# Fitting an antibody to the helices of Cmr5

The target is the CRISPR type III-B protein Cmr5 from Blautia: MKNNEKFQTDVEMVPKALRDQAQTREPEEEAIGLYRKFTTTKQEPVRLAAALRGFFLPEAEDQEKEAYGIYLKSRIRPAVEALIDGDDVEKLEELESLGWLDGKNLDSFIRIARQKQKNAALVWFLHLKKEKNGFKDRDFSL

The starting antibody Fv is: VH: QVQLVQSGAEVKKPGSSVKVSCKASGYDDDISFTHWVRQAPGQGLEWMGWIYLLRGKSQYNEKFKGRVTITADKSTSTAYMELSSLRSEDTAVYYCARFLPEEDYWGQGTTVTVSS VL: DIQMTQSPSSLSASVGDRVTITCKASQNNNKWLAWYQQKPGKAPKSLISSAWELESGVPSRFSGSGSGTDFTLTISSLQPEDFATYFCQQYNYNSYTFGQGTKVEIK

Computed backbone of the complex, before any changes:
Amino acid sequence: MKNNEKFQTDVEMVPKALRDQAQTREPEEEAIGLYRKFTTTKQEPVRLAAALRGFFLPEAEDQEKEAYGIYLKSRIRPAVEALIDGDDVEKLEELESLGWLDGKNLDSFIRIARQKQKNAALVWFLHLKKEKNGFKDRDFSL
Amino acid sequence: QVQLVQSGAEVKKPGSSVKVSCKASGYDDDISFTHWVRQAPGQGLEWMGWIYLLRGKSQYNEKFKGRVTITADKSTSTAYMELSSLRSEDTAVYYCARFLPEEDYWGQGTTVTVSS
Amino acid sequence: DIQMTQSPSSLSASVGDRVTITCKASQNNNKWLAWYQQKPGKAPKSLISSAWELESGVPSRFSGSGSGTDFTLTISSLQPEDFATYFCQQYNYNSYTFGQGTKVEIK
Repeated sequence: MKNNEKFQTDVEMVPKALRDQAQTREPEEEAIGLYRKFTTTKQEPVRLAAALRGFFLPEAEDQEKEAYGIYLKSRIRPAVEALIDGDDVEKLEELESLGWLDGKNLDSFIRIARQKQKNAALVWFLHLKKEKNGFKDRDFSL
Repeated sequence: QVQLVQSGAEVKKPGSSVKVSCKASGYDDDISFTHWVRQAPGQGLEWMGWIYLLRGKSQYNEKFKGRVTITADKSTSTAYMELSSLRSEDTAVYYCARFLPEEDYWGQGTTVTVSS
Repeated sequence: DIQMTQSPSSLSASVGDRVTITCKASQNNNKWLAWYQQKPGKAPKSLISSAWELESGVPSRFSGSGSGTDFTLTISSLQPEDFATYFCQQYNYNSYTFGQGTKVEIK
């Protein structure tokens, strides 16, 4: 529990630090700086946040996006949890459309979204579970 | 693992230019940033700039803007730093470096002496 | 660009002493700060990144702290091999700046 507190704090704060860093930059300059930080950081929360921002950045070059994607796939569980924390259904939908979300973790993500009161993400995961399982499992936690 | 090997020491006259090379061996790709940093005798470190080959972009320390040019040759895995209009205060050891998630890599340094 | 000011510029200490070096940024640097050690005639060696994360193989007597504008490097019990010059470096933007360095000398 205590070991997870540092990680959760970093996951919540680092995206704000990256946005603040970007505010006075041209789009290409932001893309370069973000990728540079992704490739140089030793801290997992910073690398995760940089990859989540950079992967969806329109100005990312294909090779940069590929590097972000390889990283995000290898860290898919923390990546999804970070998107739940931001209630970011749009990016969650993108990861599902890429085939990166596996159904084994859906119950865990539903629990996290419920505990953190991330209502859009919660509704989305409940719908996704229903689509993947049909009516085989009626675990909706009413 | 990356090794960065720099060209040898140089003695230059004021007003001339110097071009220092930095060859990467081992793992190398065009998605890395190569930095140049110098150190005058008895002084601190001074960042000069970086080059990012994938986008063909460089960034320079404003102190050196107009005098420094950083380039690279992908076919030889070699980066170059050229400093023009040399002055005696440009006497320093010049390093190339790569800052990577697993470890930072530095070249051995190139001593440039500017004397009249 | 963010300017970095180190203090002190030099200090004298004995083996076993606790050493504290500070670095101040001219504007909010968040946590994008590294600490380097340099011995005479050698390239700098990275000790700490992201303000407090030890690099691989760096002894646990080294620690970093701080965020925003005020950063600290601490050596809890100075060893003979720790006599060197120490630099902070910001990497918040696409440009980098180093502090002017702190020379740690034997008393």

The site centres on a helical stretch of Cmr5 bearing Ile32, Tyr35, Arg36 and Lys37. Acidic Glu28, Glu61 and Glu64 face the heavy chain, while Lys42 lies in a loop reached by both chains.

Antibody residues are labelled heavy or light, and all others belong to the target. Numbering runs sequentially along each chain. Every structure and binding effect here comes from prediction, not from a laboratory test.

## Step 1

Q: After heavy Tyr52Pro + heavy Pro101Leu, does predicted binding go down?

A: Yes, steeply. In CDR-H2, heavy Tyr52 lies against Ile32 and Tyr35 and hydrogen-bonds to Glu64, while heavy Pro101 in CDR-H3 touches Thr39. The variant has no reliable placement. Proline cannot supply tyrosine's hydrogen bond, but either mutation could be responsible.

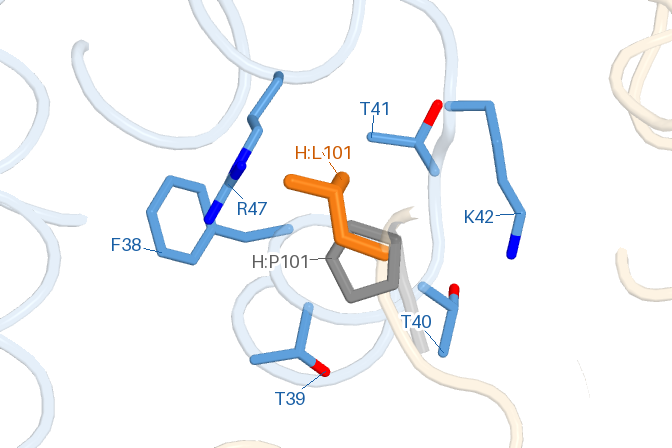
Heavy Pro101Leu is overlaid on the parent pose near Thr39 and Lys42, with the old side chain gray, the new one orange and target residues blue. These views use one predicted model apiece and draw its polar contacts as dashes; the description keeps to bonds found in a majority of the models.

## Step 2

Q: What is the net effect of heavy Tyr52Phe + heavy Phe99Tyr + light Tyr93Ile + light Asn94Arg?

A: A large predicted loss, with no clear binding arrangement. Heavy Phe52 lacks the hydroxyl that bonds to Glu64, and light Arg94 replaces a hydrogen-bond partner of Arg36 with a potentially repelling charge. Disturbing heavy Phe99 against Thr40 or light Tyr93 against Arg25 may also contribute.

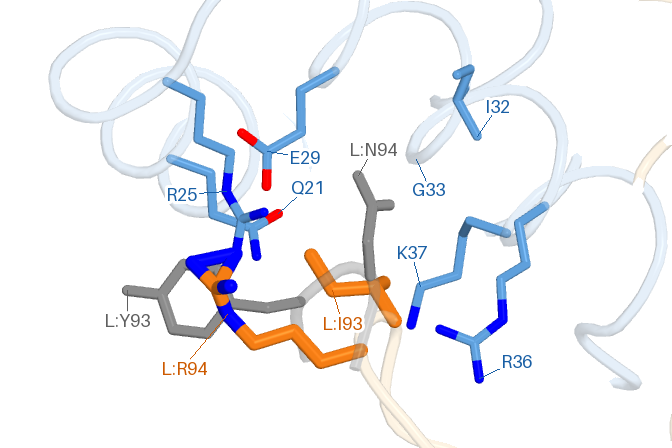
Light Asn94Arg and light Tyr93Ile appear with Arg25 and Arg36.

## Step 3

Q: How does heavy Arg55Val stack up against the parent sequence?

A: Far behind in predicted binding. Heavy Arg55 in CDR-H2 forms salt bridges with Glu28, Glu61 and Glu64. With valine, the antibody sits differently and this residue meets Met13, suggesting that the long, positive side chain anchors the original pose.

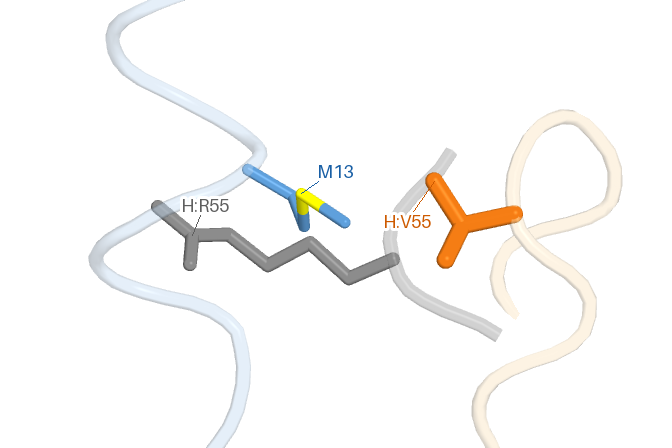
Heavy Arg55Val appears beside Met13, with the parent overlaid on the new pose.

## Step 4

Q: What is the predicted effect of heavy Phe33Val + heavy Pro101Gln?

A: Negative, and strongly so. No dependable pose emerges. Heavy Phe33 in CDR-H1 spans Ile32, Tyr35 and Arg36, a surface valine is probably too small to cover, though replacing heavy Pro101 beside Thr39 could matter too.

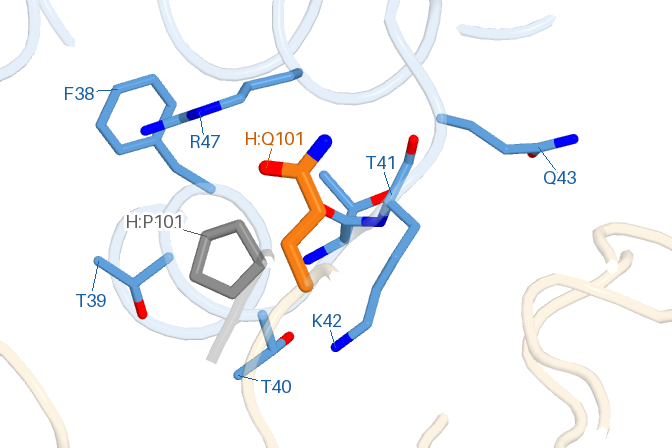
Heavy Pro101Gln is overlaid on the parent pose near Thr39 and Lys42.

## Step 5

Q: How do heavy Tyr52Trp + light Ser49Glu + light Tyr93Met + light Tyr96Phe affect the bound state?

A: The modelled bound state is greatly destabilised, and its geometry is uncertain. Tryptophan may crowd Ile32 and Tyr35, while light Phe96 in CDR-L3 has no hydroxyl to offer Arg36. Light Tyr93 near Arg25 and framework light Ser49, which grazes Lys42, change too, obscuring the cause.

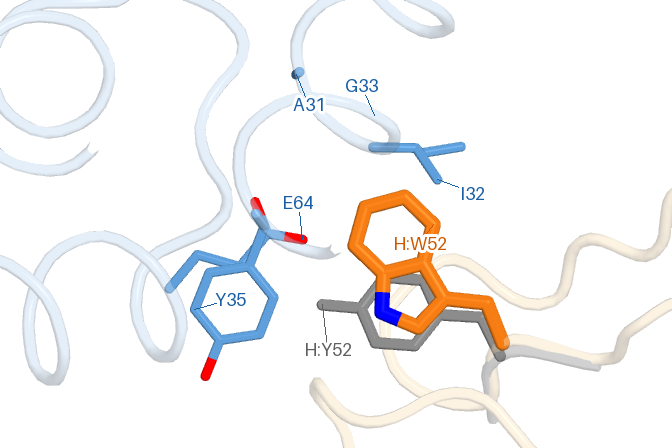
Heavy Tyr52Trp is overlaid on the parent pose near Ile32, Tyr35 and Glu64.

## Step 6

Q: Is light Glu55Tyr likely to make the antibody stickier?

A: No, it is predicted to be much less sticky. Light Glu55 in CDR-L2 rests against Lys42, and the variant finds no convincing fit. Losing a negative charge beside that lysine is a plausible reason.

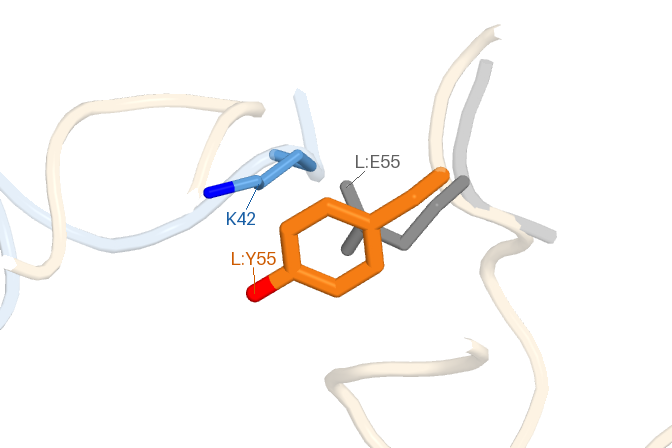
Light Glu55Tyr is overlaid on the parent pose beside Lys42.

## Step 7

Q: Does predicted binding fall after heavy Ile31Met?

A: No, it rises. Heavy Ile31 in CDR-H1 touches Tyr35; methionine keeps that contact and extends to Gln63 and Glu64. Its longer, flexible side chain apparently outweighs the loss of a salt bridge between heavy Asp104 and Lys42. This variant becomes the parent sequence.

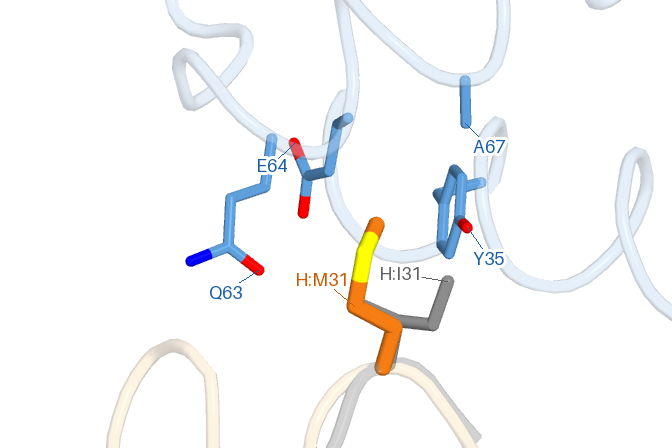
Heavy Ile31Met appears with Tyr35, Gln63 and Glu64.

## Step 8

Q: What is the net result of heavy Tyr52Arg + light Glu53Ile?

A: A large loss in computed binding, without a trustworthy pose. Arginine might suit Glu64, but it lacks the aromatic ring that also fits against Ile32 and Tyr35. Light Glu53 in CDR-L2 only brushes Gln43, so the heavy mutation is the likelier, though unproven, cause.

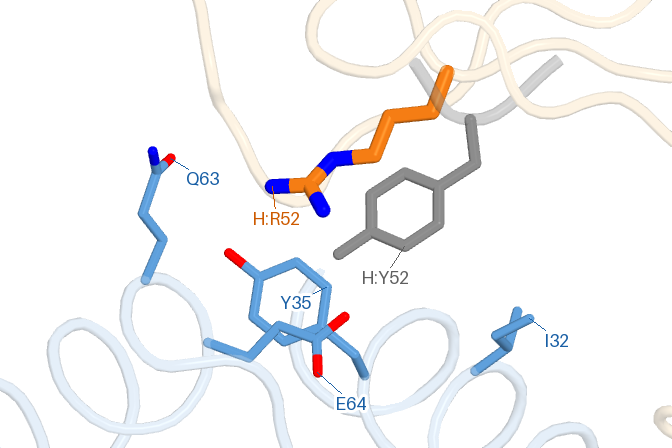
Heavy Tyr52Arg is overlaid on the parent pose near Ile32, Tyr35 and Glu64.

## Step 9

Q: How does heavy Pro101Val + light Trp32Phe compare with the parent sequence?

A: Ahead of it in predicted binding. Heavy Pro101 touches Thr39 and bonds through its backbone to Lys42. Valine, which has the backbone NH that proline lacks, hydrogen-bonds to the Thr39 backbone and nestles against Thr39, Thr41 and Lys42. In CDR-L1, the smaller light Phe32 trades contact with Val46 for Lys37, and light Asn92 gains a hydrogen bond to Gln21. Either mutation may help, and both carry forward.

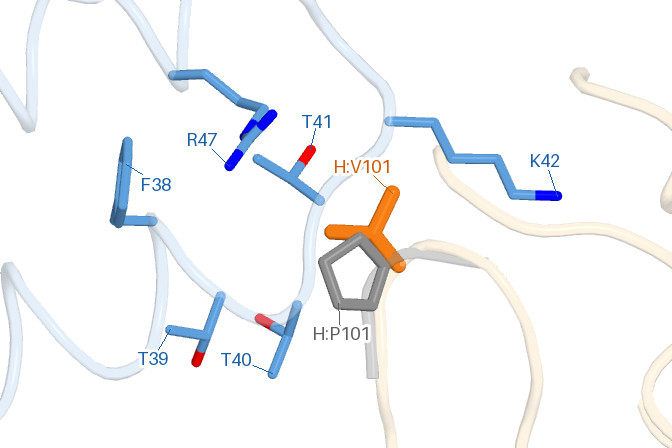
Heavy Pro101Val appears with Thr39, Thr41 and Lys42.

## Step 10

Q: What is the expected effect of heavy Tyr52Val + heavy Arg55Glu?

A: Negative. The tyrosine's hold on Tyr35 and Glu64 disappears, as do the arginine's salt bridges to Glu28 and Glu64. The acidic patch probably repels glutamate. The antibody shifts, leaving both new residues just skimming Met13.

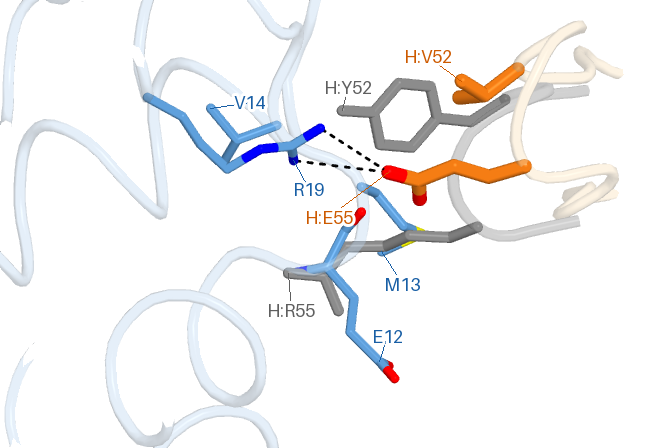
Heavy Arg55Glu and heavy Tyr52Val appear near Met13, with the parent overlaid on the new pose.

## Step 11

Q: What do heavy Tyr52His + light Asn30Val do to the bound state?

A: They are predicted to destabilise it severely, leaving the pose unresolved. Histidine may be too short to link Tyr35 and Glu64 as tyrosine does. Light Asn30 in CDR-L1 hardly reaches Ala17, though its replacement cannot be ruled out as a cause.

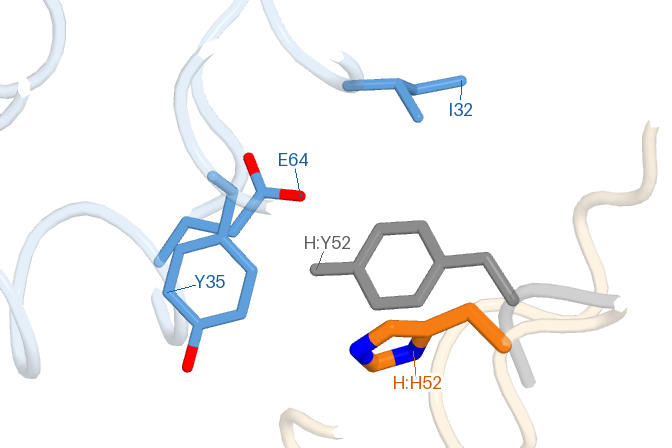
Heavy Tyr52His is overlaid on the parent pose near Ile32, Tyr35 and Glu64.

## Step 12

Q: Is light Tyr93Ser likely to tighten the antibody's grip?

A: No, predicted binding is about level. This CDR-L3 position hydrogen-bonds to Arg36 through its backbone both before and after, which probably explains why the ring is dispensable. The parent sequence keeps tyrosine.

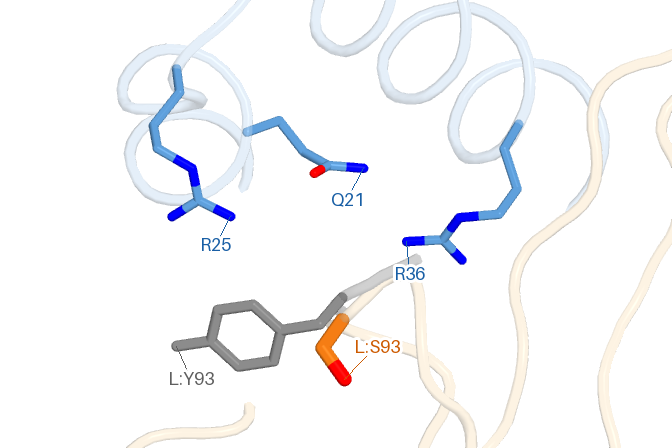
Light Tyr93Ser appears with Gln21, Arg25 and Arg36.

## Step 13

Q: After heavy Leu100His + light Asn30Tyr + light Trp52Asn + light Asn92His, does predicted binding drop?

A: No, it goes up. Where asparagine only grazes Ala17, light Tyr30 lies along Met13, Lys16, Ala17 and Asp20, hydrogen-bonding to the last. Light His92 gives up a hydrogen bond to Gln21 but leans on Ala17, Asp20 and Gln21 and adds bonds to Arg36 and Lys37. Both rings seem to reach this helix better.

Meanwhile, light Asn52 loses tryptophan's contact with Lys6, and heavy His100, like leucine, scarcely meets Thr39. Elsewhere, light Ser50 gains a hydrogen bond to the Lys42 backbone. No single mutation can take the credit, and all four carry forward.

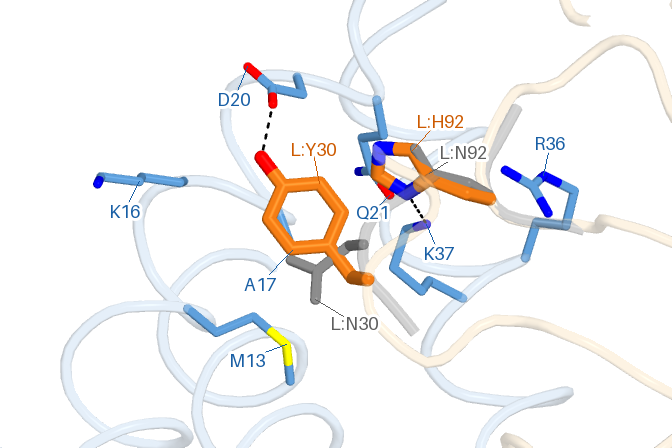
Light Asn92His and light Asn30Tyr appear with Ala17, Asp20, Gln21 and Lys37.

## Step 14

Q: On balance, what comes of heavy Lys57Tyr + light Glu53Phe?

A: A large predicted loss. In the parent sequence, heavy Lys57 in CDR-H2 pairs with Glu28 and light Glu53 adjoins Lys42. The variant sits differently, with heavy Tyr57 at Asp10 and light Phe53 against Arg36 and Thr40. Removing complementary charges may undo the original orientation.

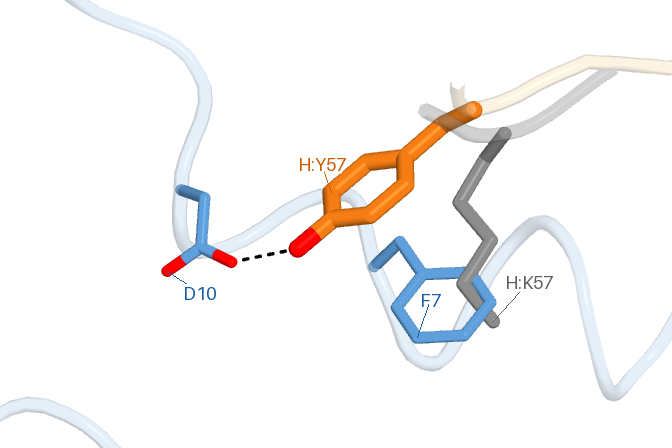
Heavy Lys57Tyr appears near Phe7 and Asp10, with the parent overlaid on the new pose.

## Step 15

Q: Where does heavy Met31Thr + heavy Tyr52Glu + light Phe32Val + light Tyr93Glu stand against the parent sequence?

A: Far behind in modelled binding, with no credible placement. Smaller residues replace heavy Met31 beside Tyr35 and light Phe32 against Lys37, Thr41 and Val46, while heavy Glu52 would face the like charge of Glu64. Any of these could hurt, as could altering light Tyr93 beside Gln23.

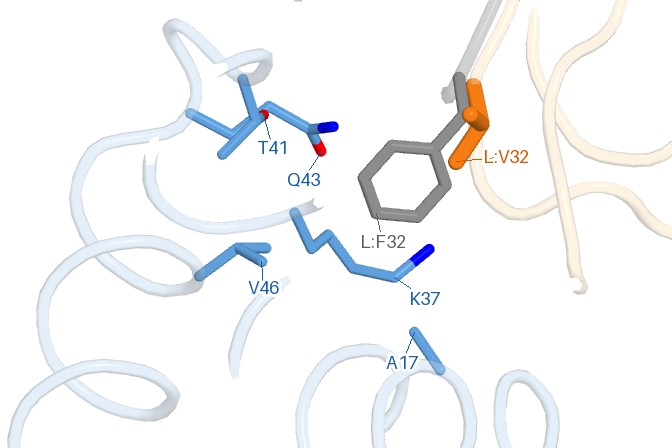
Light Phe32Val is overlaid on the parent pose near Lys37, Thr41 and Val46.

## Step 16

Q: What is the computed effect of heavy Tyr52Asn + heavy His100Tyr + light Phe32Tyr + light Tyr91Ser?

A: Negative, by a wide margin. The rings of heavy Tyr52, against Ile32 and Tyr35, and light Tyr91, against Thr40, both vanish. Heavy Tyr100 and light Tyr32 would add bulk near Thr39 and Lys37. With no reliable pose, the contacts cannot settle the cause.

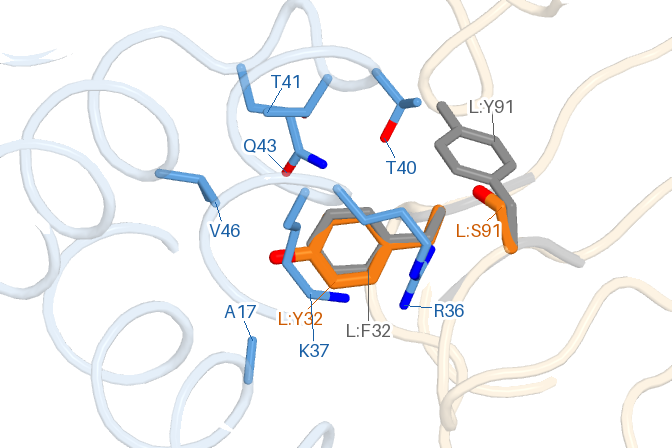
Light Phe32Tyr and light Tyr91Ser are overlaid on the parent pose near Arg36, Lys37 and Thr40.

## The resulting design

The best design comes from step 13 and is predicted to bind far better than the start. It carries heavy Ile31Met + heavy Leu100His + heavy Pro101Val + light Asn30Tyr + light Trp32Phe + light Trp52Asn + light Asn92His.

Its sequence is: VH: QVQLVQSGAEVKKPGSSVKVSCKASGYDDDMSFTHWVRQAPGQGLEWMGWIYLLRGKSQYNEKFKGRVTITADKSTSTAYMELSSLRSEDTAVYYCARFHVEEDYWGQGTTVTVSS VL: DIQMTQSPSSLSASVGDRVTITCKASQNNYKFLAWYQQKPGKAPKSLISSANELESGVPSRFSGSGSGTDFTLTISSLQPEDFATYFCQQYHYNSYTFGQGTKVEIK

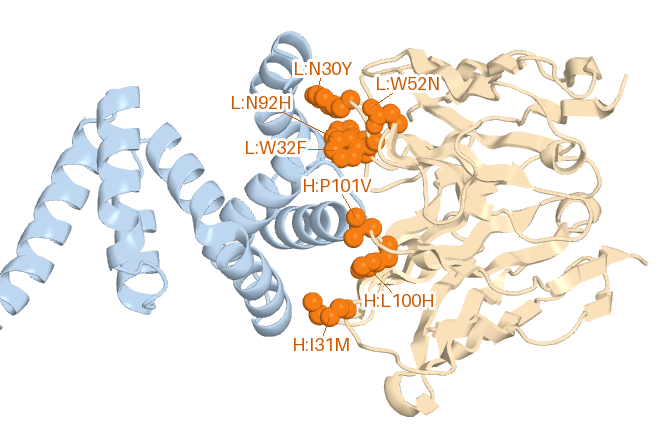
The whole complex shows the target in pale blue and the antibody in pale orange, with mutated side chains as orange spheres.

## What Cmr5 wants from a binder

The predictions favor matching charges: heavy Arg55, and probably heavy Lys57, at the acidic patch, and light Glu55 beside Lys42. Around Ile32 and Tyr35, they favor a long, flexible heavy Met31 and the aromatic heavy Phe33 and heavy Tyr52. Every variant replacing that tyrosine fares worse, although none changes it alone.

On the evidence of combined mutations, they also favor heavy Val101 along the Thr39 backbone, light Phe32 against Lys37, and polar rings at light Tyr30 and light His92 near Asp20. Light Asn94 and light Tyr96 give Arg36 hydrogen-bond partners, while light Tyr93 tolerates serine.

The changes to avoid, by these predictions, are removing complementary charges, bringing like charges together, and swapping the central aromatic rings for small side chains.